# Minibinder design against a bacterial YCII-related domain-containing protein

Target, a bacterial YCII-related domain-containing protein: MKSFLAIYLGTPDSMKGWEDLSEDERQQRMQKGMAAWGAWMEKHKDILVASGGPLGKTKRIDPNGIADTRNNMSGYVIVKAETHEEAAKLFEEHPHFTIFPGDSVEVMECLPIPTS

Starting minibinder: SEESDAERLLENPELLKTLLRWYKAAKPYIFGGDGNNYADEEDMRITDEELQEFVEQLREFFR

Backbone model:
Amino acid sequence: MKSFLAIYLGTPDSMKGWEDLSEDERQQRMQKGMAAWGAWMEKHKDILVASGGPLGKTKRIDPNGIADTRNNMSGYVIVKAETHEEAAKLFEEHPHFTIFPGDSVEVMECLPIPTS
Amino acid sequence: SEESDAERLLENPELLKTLLRWYKAAKPYIFGGDGNNYADEEDMRITDEELQEFVEQLREFFR
Repeated sequence: MKSFLAIYLGTPDSMKGWEDLSEDERQQRMQKGMAAWGAWMEKHKDILVASGGPLGKTKRIDPNGIADTRNNMSGYVIVKAETHEEAAKLFEEHPHFTIFPGDSVEVMECLPIPTS
Repeated sequence: SEESDAERLLENPELLKTLLRWYKAAKPYIFGGDGNNYADEEDMRITDEELQEFVEQLREFFR
């Protein structure tokens, strides 16, 4: 089986759907989304190589040194699958973008490094 | 099923702790990008009481 990095992406545009919600409506979506996310994780627990987590603030390092910056990556997981297509299909209808105001999930193989 | 997977989740304390860490770190700005999702180390700590409250909240969705 191959390993795949899945990056949860968010954008300012995706968050607009929640700007007009009341506090009660946001709380209800939070509870529904967390339950669905947990069910997703339990369903796939045997292929979750890393349970992942939310990502914090970003520092960029380049020839000019270290600076604070931003990107659209909000969290990650690492999964096992036999193919890239199968890995991507694990995230169809994921609560990140169906219940929570996430933008998308992008899935990339963690390519092996040749040992010799 | 999704309902069966949700019931199994309630019996899996390590996944529940992981899920609660996602919730605590992302609470004010769920998945809107990196810069405003920051949580400090204290926010990531989970007490037994918090875990119990989280389980009770999840049970409301499963009836």

Nothing here comes from an experiment: all structures and effects on binding are computed predictions.

## N to V at position 37, F to L at 62

The binder's loop residue N37 grazes target L55 and S74, while F62 in helix 3 rests on target A35. Predicted binding is essentially unchanged, so the starting design remains the current lead. V37 only brushes target K57 and R70, and L62 has little contact with target A35.

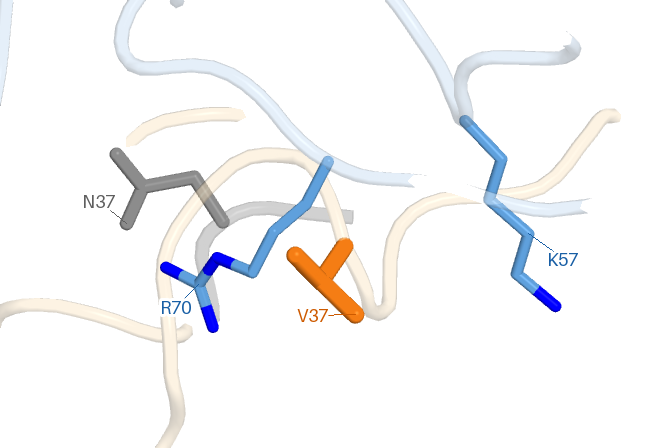
N to V at position 37 near target K57 and R70 (blue), with the old side chain (gray) overlaid on the pose of the new (orange). Dashes in these pictures mark polar contacts in a single prediction; the text counts only contacts that most of the models share.

## L to K at position 15, N to D at 37

Binder L15 in helix 2 lies against target M41 and E42, and binder N37 makes only glancing contact. This variant is predicted to bind worse, with no reliable placement on the target. Charging a hydrophobic contact may be responsible, though the aspartate could contribute.

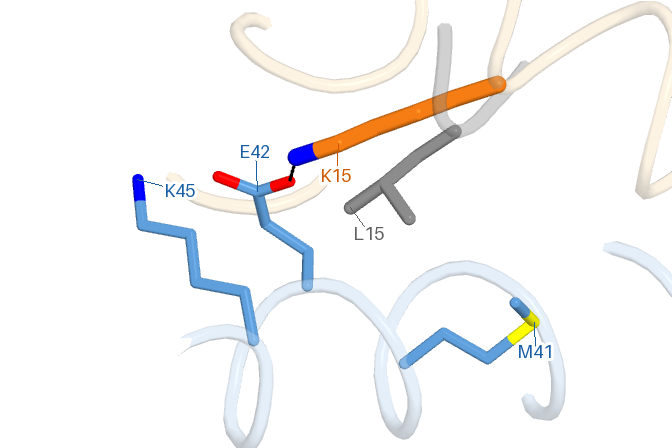
L to K at position 15, with target M41, E42 and K45.

## R to K at position 8, N to P at 36

The binder's R8 in helix 1 meets target E42, and its loop residue N36 skims target R70. The pair gives a better predicted binder and becomes the current lead. K8 keeps the old contact, P36 reaches target S74, and binder N37 gains a backbone hydrogen bond with target K57. Proline may stiffen the loop in a useful shape.

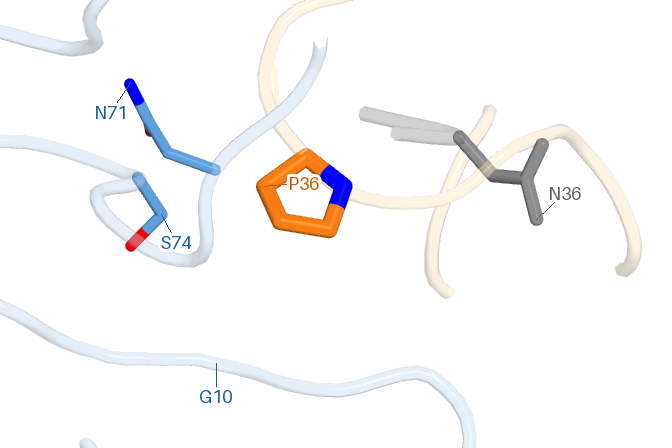
N to P at position 36, old binder overlaid on the new pose, with target G10, N71 and S74.

## L to H at position 9, P to N at 36

Binder L9 in helix 1 covers target G38, and binder P36 sits on target S74. Predicted binding is worse, and the bound position becomes uncertain. Histidine may be too polar for the surface over the glycine, or the loop may loosen without proline.

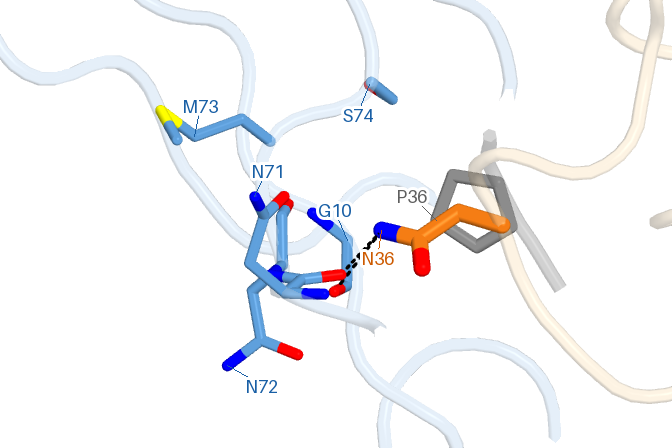
P to N at position 36, with target G10, N71, N72 and S74.

## L to V at position 9, N to M at 12, Y to N at 29, F to Y at 31

The binder's L9 touches target G38, and its loop residue N12 hydrogen-bonds to target E42. In helix 2, Y29 contacts target M15 and the T11 backbone, while F31 meets target E23, R26 and M30. The result is a poorer predicted binder without a dependable pose. Shortening positions 9 and 29 plausibly costs packing, but no mutation is isolated.

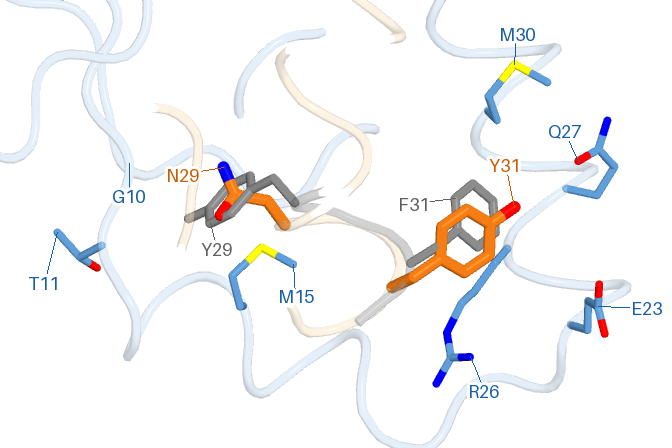
F to Y at position 31 and Y to N at 29, with target T11, M15, E23, R26 and M30.

## W to T at position 22, Y to L at 23, N to F at 37

In binder helix 2, W22 nestles among target Y8, W37, G53, P54, G75 and Y76, and Y23 meets target M30 and M34. Binder N37 hydrogen-bonds to target K57, N71 and M73. The variant is predicted to bind far worse and cannot be placed reliably. Threonine is probably too small for the tryptophan's pocket, though the other mutations may add to the loss.

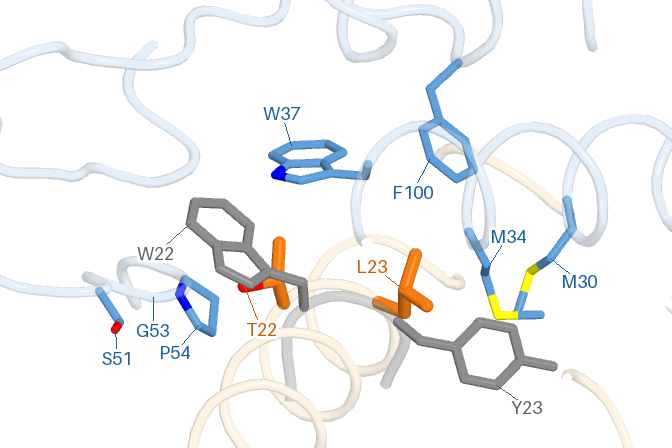
W to T at position 22 and Y to L at 23, with target M30, M34, W37 and P54.

## R to I at position 21, Y to F at 23

On binder helix 2, R21 grazes target P54 and Y23 lies across target M30 and M34. These mutations make a poorer predicted binder. The pose shifts: I21 has no lasting contact, F23 meets target M34, W37 and F100, and binder L19 leaves target M34. Losing its hydroxyl may let the ring settle deeper and displace the helix.

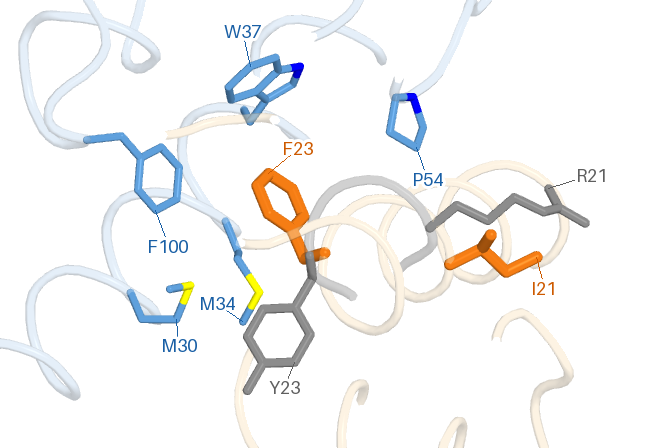
Y to F at position 23 and R to I at 21, with target M34, W37, P54 and F100.

## L to K at position 9, N to Y at 37, Y to H at 38

Binder L9 covers target G38; in the binder's loop, N37 hydrogen-bonds to target K57, N71 and M73, and Y38 to target R70. Binding is predicted to be much worse, with no trustworthy pose. A charge at position 9 is one plausible cause, but the loop changes at the same time.

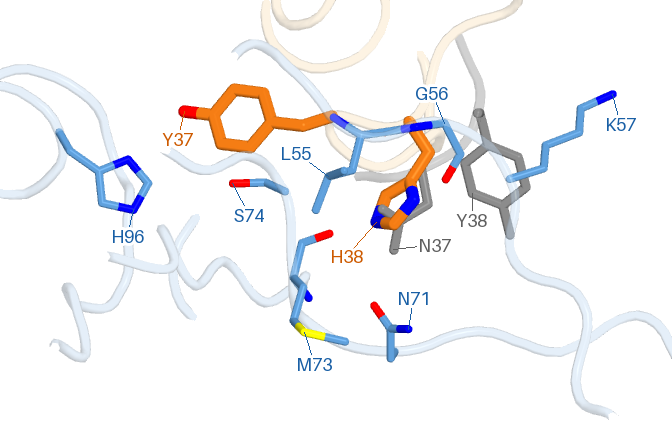
N to Y at position 37 and Y to H at 38, overlaid on the earlier pose, with target K57, N71 and M73.

## D to E at position 5, W to F at 22, Q to M at 57

The binder's D5 in helix 1 touches target A39 and K43, its W22 fills the pocket at target Y8 and W37, and its Q57 in helix 3 has no stable partner. This variant is predicted to bind better and becomes the current lead. E5 meets target E42 and K43, F22 keeps the pocket, and M57 adds packing on target Q31 and M34. A smaller ring apparently suffices, and methionine may extend the hydrophobic interface.

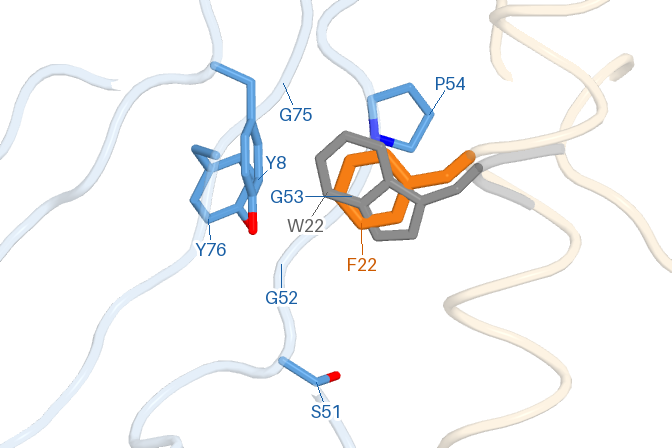
W to F at position 22, with target Y8, G52, G53 and P54.

## A to I at position 26, E to S at 60

Binder A26 in helix 2 makes no consistent contact, and E60 in helix 3 brushes target Q31. Predicted binding is better, and both mutations carry forward. I26 reaches target M30 and F100, while S60 stays peripheral. The likelier explanation is that isoleucine fills hydrophobic space that alanine leaves empty.

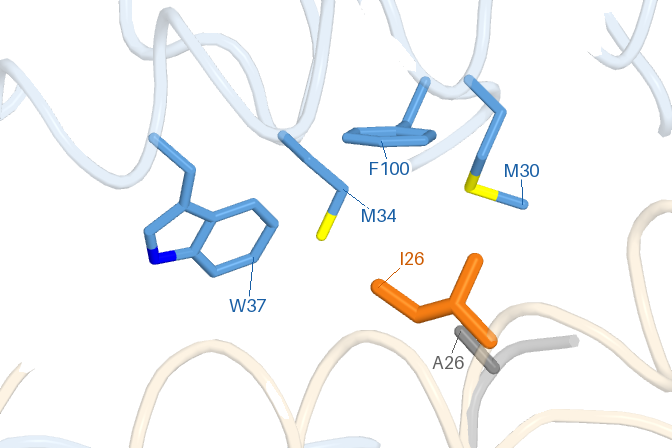
A to I at position 26, with target M30, M34, W37 and F100.

## I to V at position 30, N to Y at 37, D to T at 40, F to V at 61

Binder I30 in helix 2 contacts target W18, R26, M30 and P101. In the loop, N37 hydrogen-bonds to target K57 and N71 while D40 is unengaged; F61 in helix 3 covers target Q31, K32 and A35. The combination is a better predicted binder and takes over as the current lead. V30 retains target W18 and P101, V61 retains target Q31 and A35, Y37 rests on target S74, and T40 stays free. The smaller valines may ease the fit, but their share is unknown.

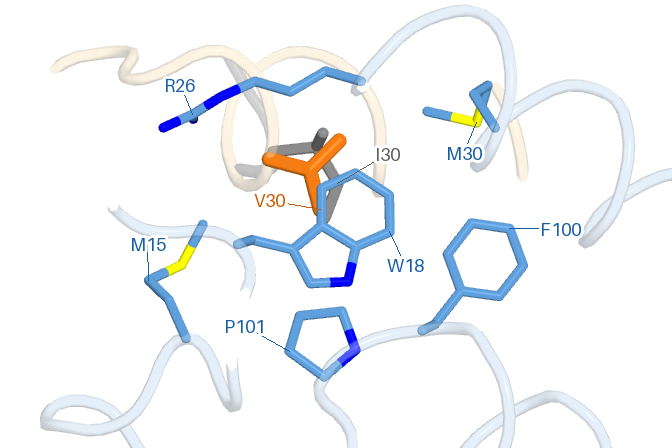
I to V at position 30, with target W18, R26, M30 and P101.

## K to R at position 8, T to N at 18, A to N at 39

Binder K8 touches target E42, and T18 in helix 2 contacts target M41 and S51. The loop's A39 sits on target P54 and forms a backbone hydrogen bond with target L55. The variant is predicted to bind worse. R8 gains a salt bridge to target E42, but N18 only packs against target S51, and N39 loses both of alanine's contacts. Losing that loop anchor may outweigh the salt bridge.

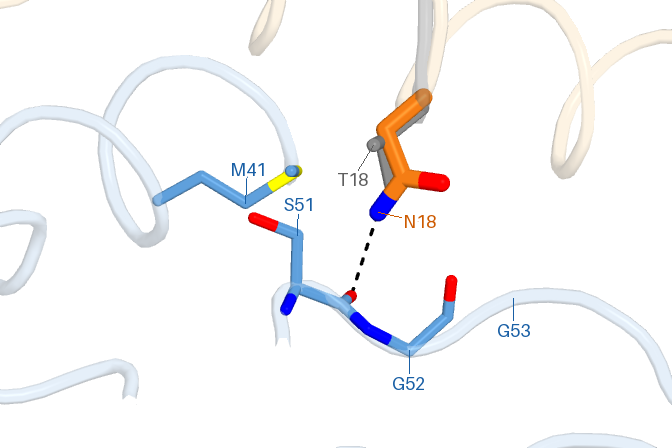
T to N at position 18, with target M41 and S51.

## K to Y at position 8, F to E at 22, F to I at 54, L to F at 58

The binder's K8 meets target E42, and its F22 occupies the pocket at target Y8 and W37. In helix 3, F54 and L58 cover target M34. A far poorer predicted binder results, with no well-defined pose. Burying a carboxylate in the aromatic pocket is the likeliest cause, though it is not tested alone.

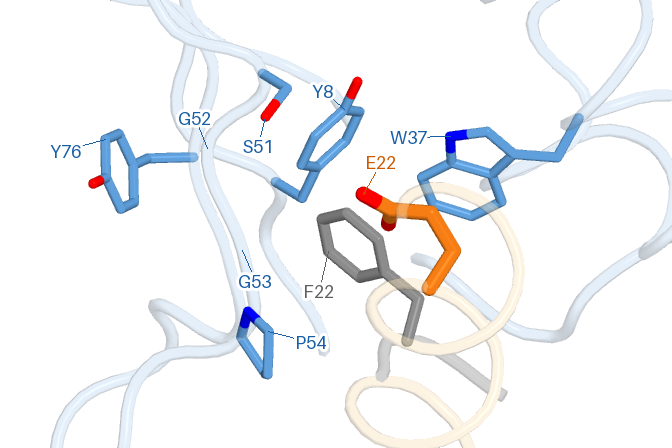
F to E at position 22, with target Y8, W37 and P54.

## F to Q at position 31, G to Q at 35, M to L at 44

Binder F31 lies along target E23, R26 and Q27; in the loop, G35 has no regular partner and M44 touches target P54. Together the mutations worsen predicted binding. Q31 only skims target R26 and Q27, Q35 finds no partner, and L44 keeps the methionine's contact. Binder Y29 also loses hydrogen bonds, suggesting that the F31 ring steadies this end of helix 2.

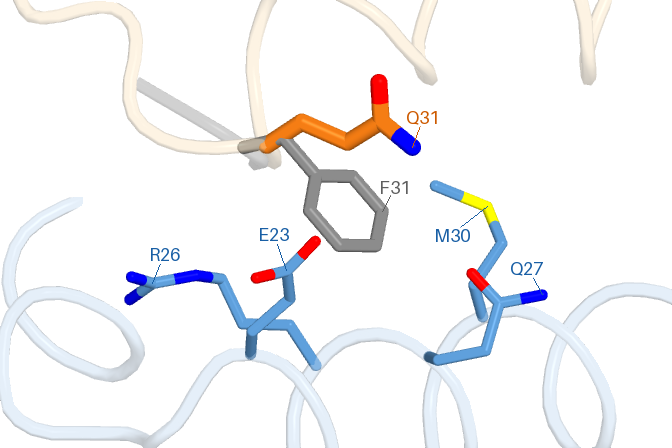
F to Q at position 31, with target E23, R26 and Q27.

## K to T at position 8, Y to M at 29, F to N at 54

Binder K8 and F54 touch target E42 and M34 respectively. Binder Y29 rests on target M15 and hydrogen-bonds to the backbone of target T11 and S14. This variant is predicted to bind much worse. T8 disengages, M29 merely brushes target M15 and P101, and N54 still meets target M34. Losing the tyrosine's hydrogen bonds and placing an amide against methionine probably both hurt.

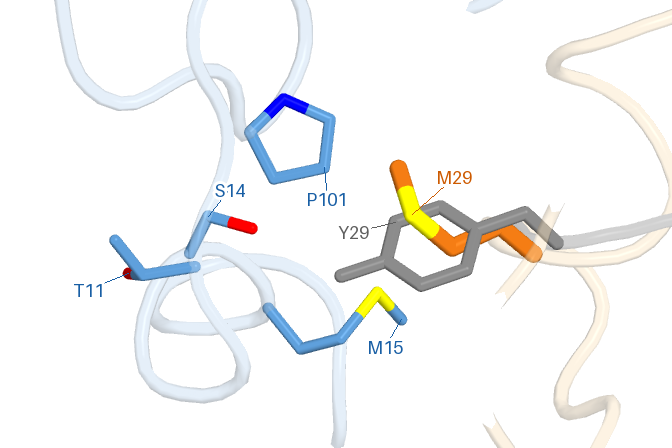
Y to M at position 29, with target T11, S14, M15 and P101.

## A to V at position 6, T to D at 18, Y to E at 38

Binder A6 in helix 1 grazes target A39, binder T18 contacts target M41 and S51, and binder Y38 lies on target G56 and K57. Binding is predicted to be better, making this the current lead. V6 covers target A35 and A39, D18 keeps the hydrogen bond to target S51, and E38 forms a salt bridge with target R70. Fuller packing and complementary charge may both help.

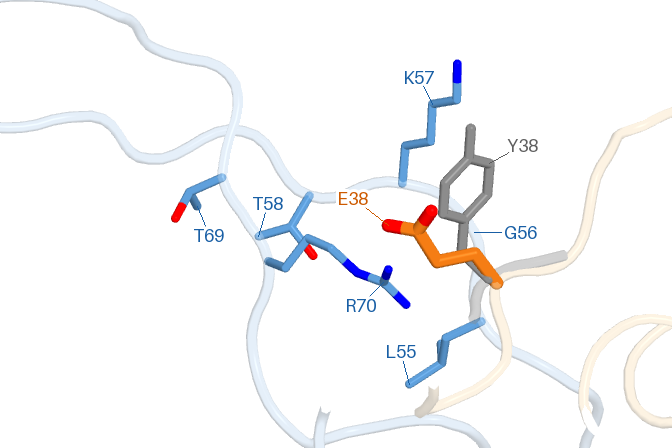
Y to E at position 38, with target G56, K57 and R70.

## E to M at position 2, F to E at 31, A to L at 39

Binder E2 in helix 1 touches target A35, A36 and A39. The binder's F31 meets target R26 and Q27, and its own A39 holds target P54 and L55. The variant is a far poorer predicted binder. M2 keeps the same partners, but E31 scarcely reaches target Q27 and L39 loses contact. The lost ring and a leucine too bulky for the loop's close approach are the probable causes.

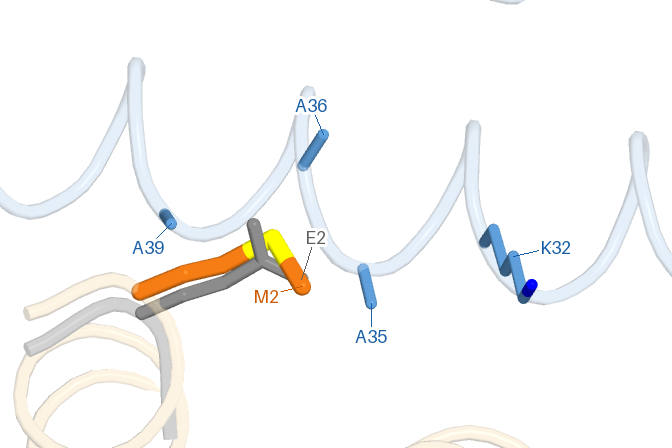
E to M at position 2, with target A35, A36 and A39.

## R to W at position 21, I to W at 26, P to Y at 36

Binder R21 skims target P54, binder I26 fits among target M30, W37 and F100, and binder P36 contacts target G10, P12, R70 and N72. Predicted binding is far worse. W21 gains nothing, W26 trades target M30 for H96, and Y36 retains only target R70. Binder Y29 loses its hydrogen bonds, suggesting that the larger rings disturb neighbouring contacts.

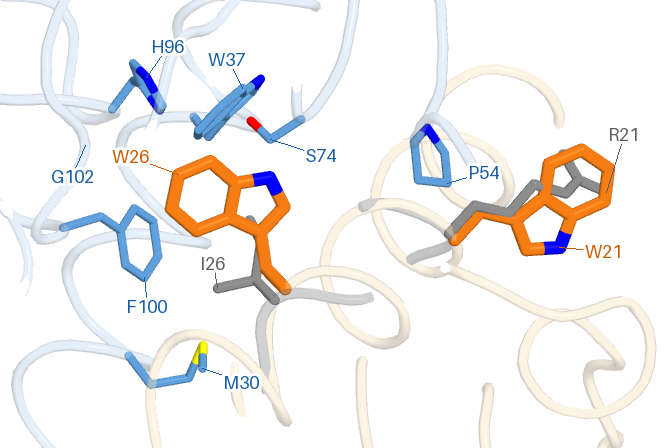
I to W at position 26 and R to W at 21, with target M30, W37, P54, H96 and F100.

## The final design and what the target favors

The best design is the variant that introduces V6, D18 and E38. It is predicted to bind far better than the start, and its interface is modelled with confidence.

Final sequence: SEESEVEKLLENPELLKDLLRFYKAIKPYVFGGDGPYEATEEDMRITDEELQEFVEMLRSVFR

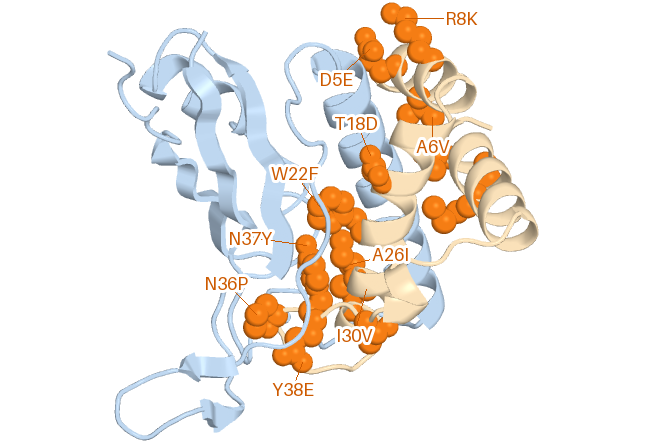
The final complex, with the target pale blue, the binder pale orange and side chains that differ from the start as orange spheres.

The predictions favor a hydrophobic face on binder helix 2: an aromatic ring at position 22 against target Y8 and W37, a medium aliphatic residue at 26 against target M30 and F100, and leucines at 15 and 19. They also favor keeping binder Y23, Y29 with its hydrogen bonds to the target backbone, and F31.

In the binder's loop, they favor proline at 36, an acid at 38 near target K57 and R70, and alanine at 39, whose backbone pairs with target L55. Nonpolar residues at binder positions 6, 9, 54, 57 and 58 cover the target helix around M34, A35 and G38.

Variants with charge at binder positions 9, 15 or 22, polar residues at 31 or 54, or added bulk at 36 or 39 are all predicted to bind worse, as is one with tryptophan at 26. Each of these mutations comes with others, so they are choices to avoid provisionally.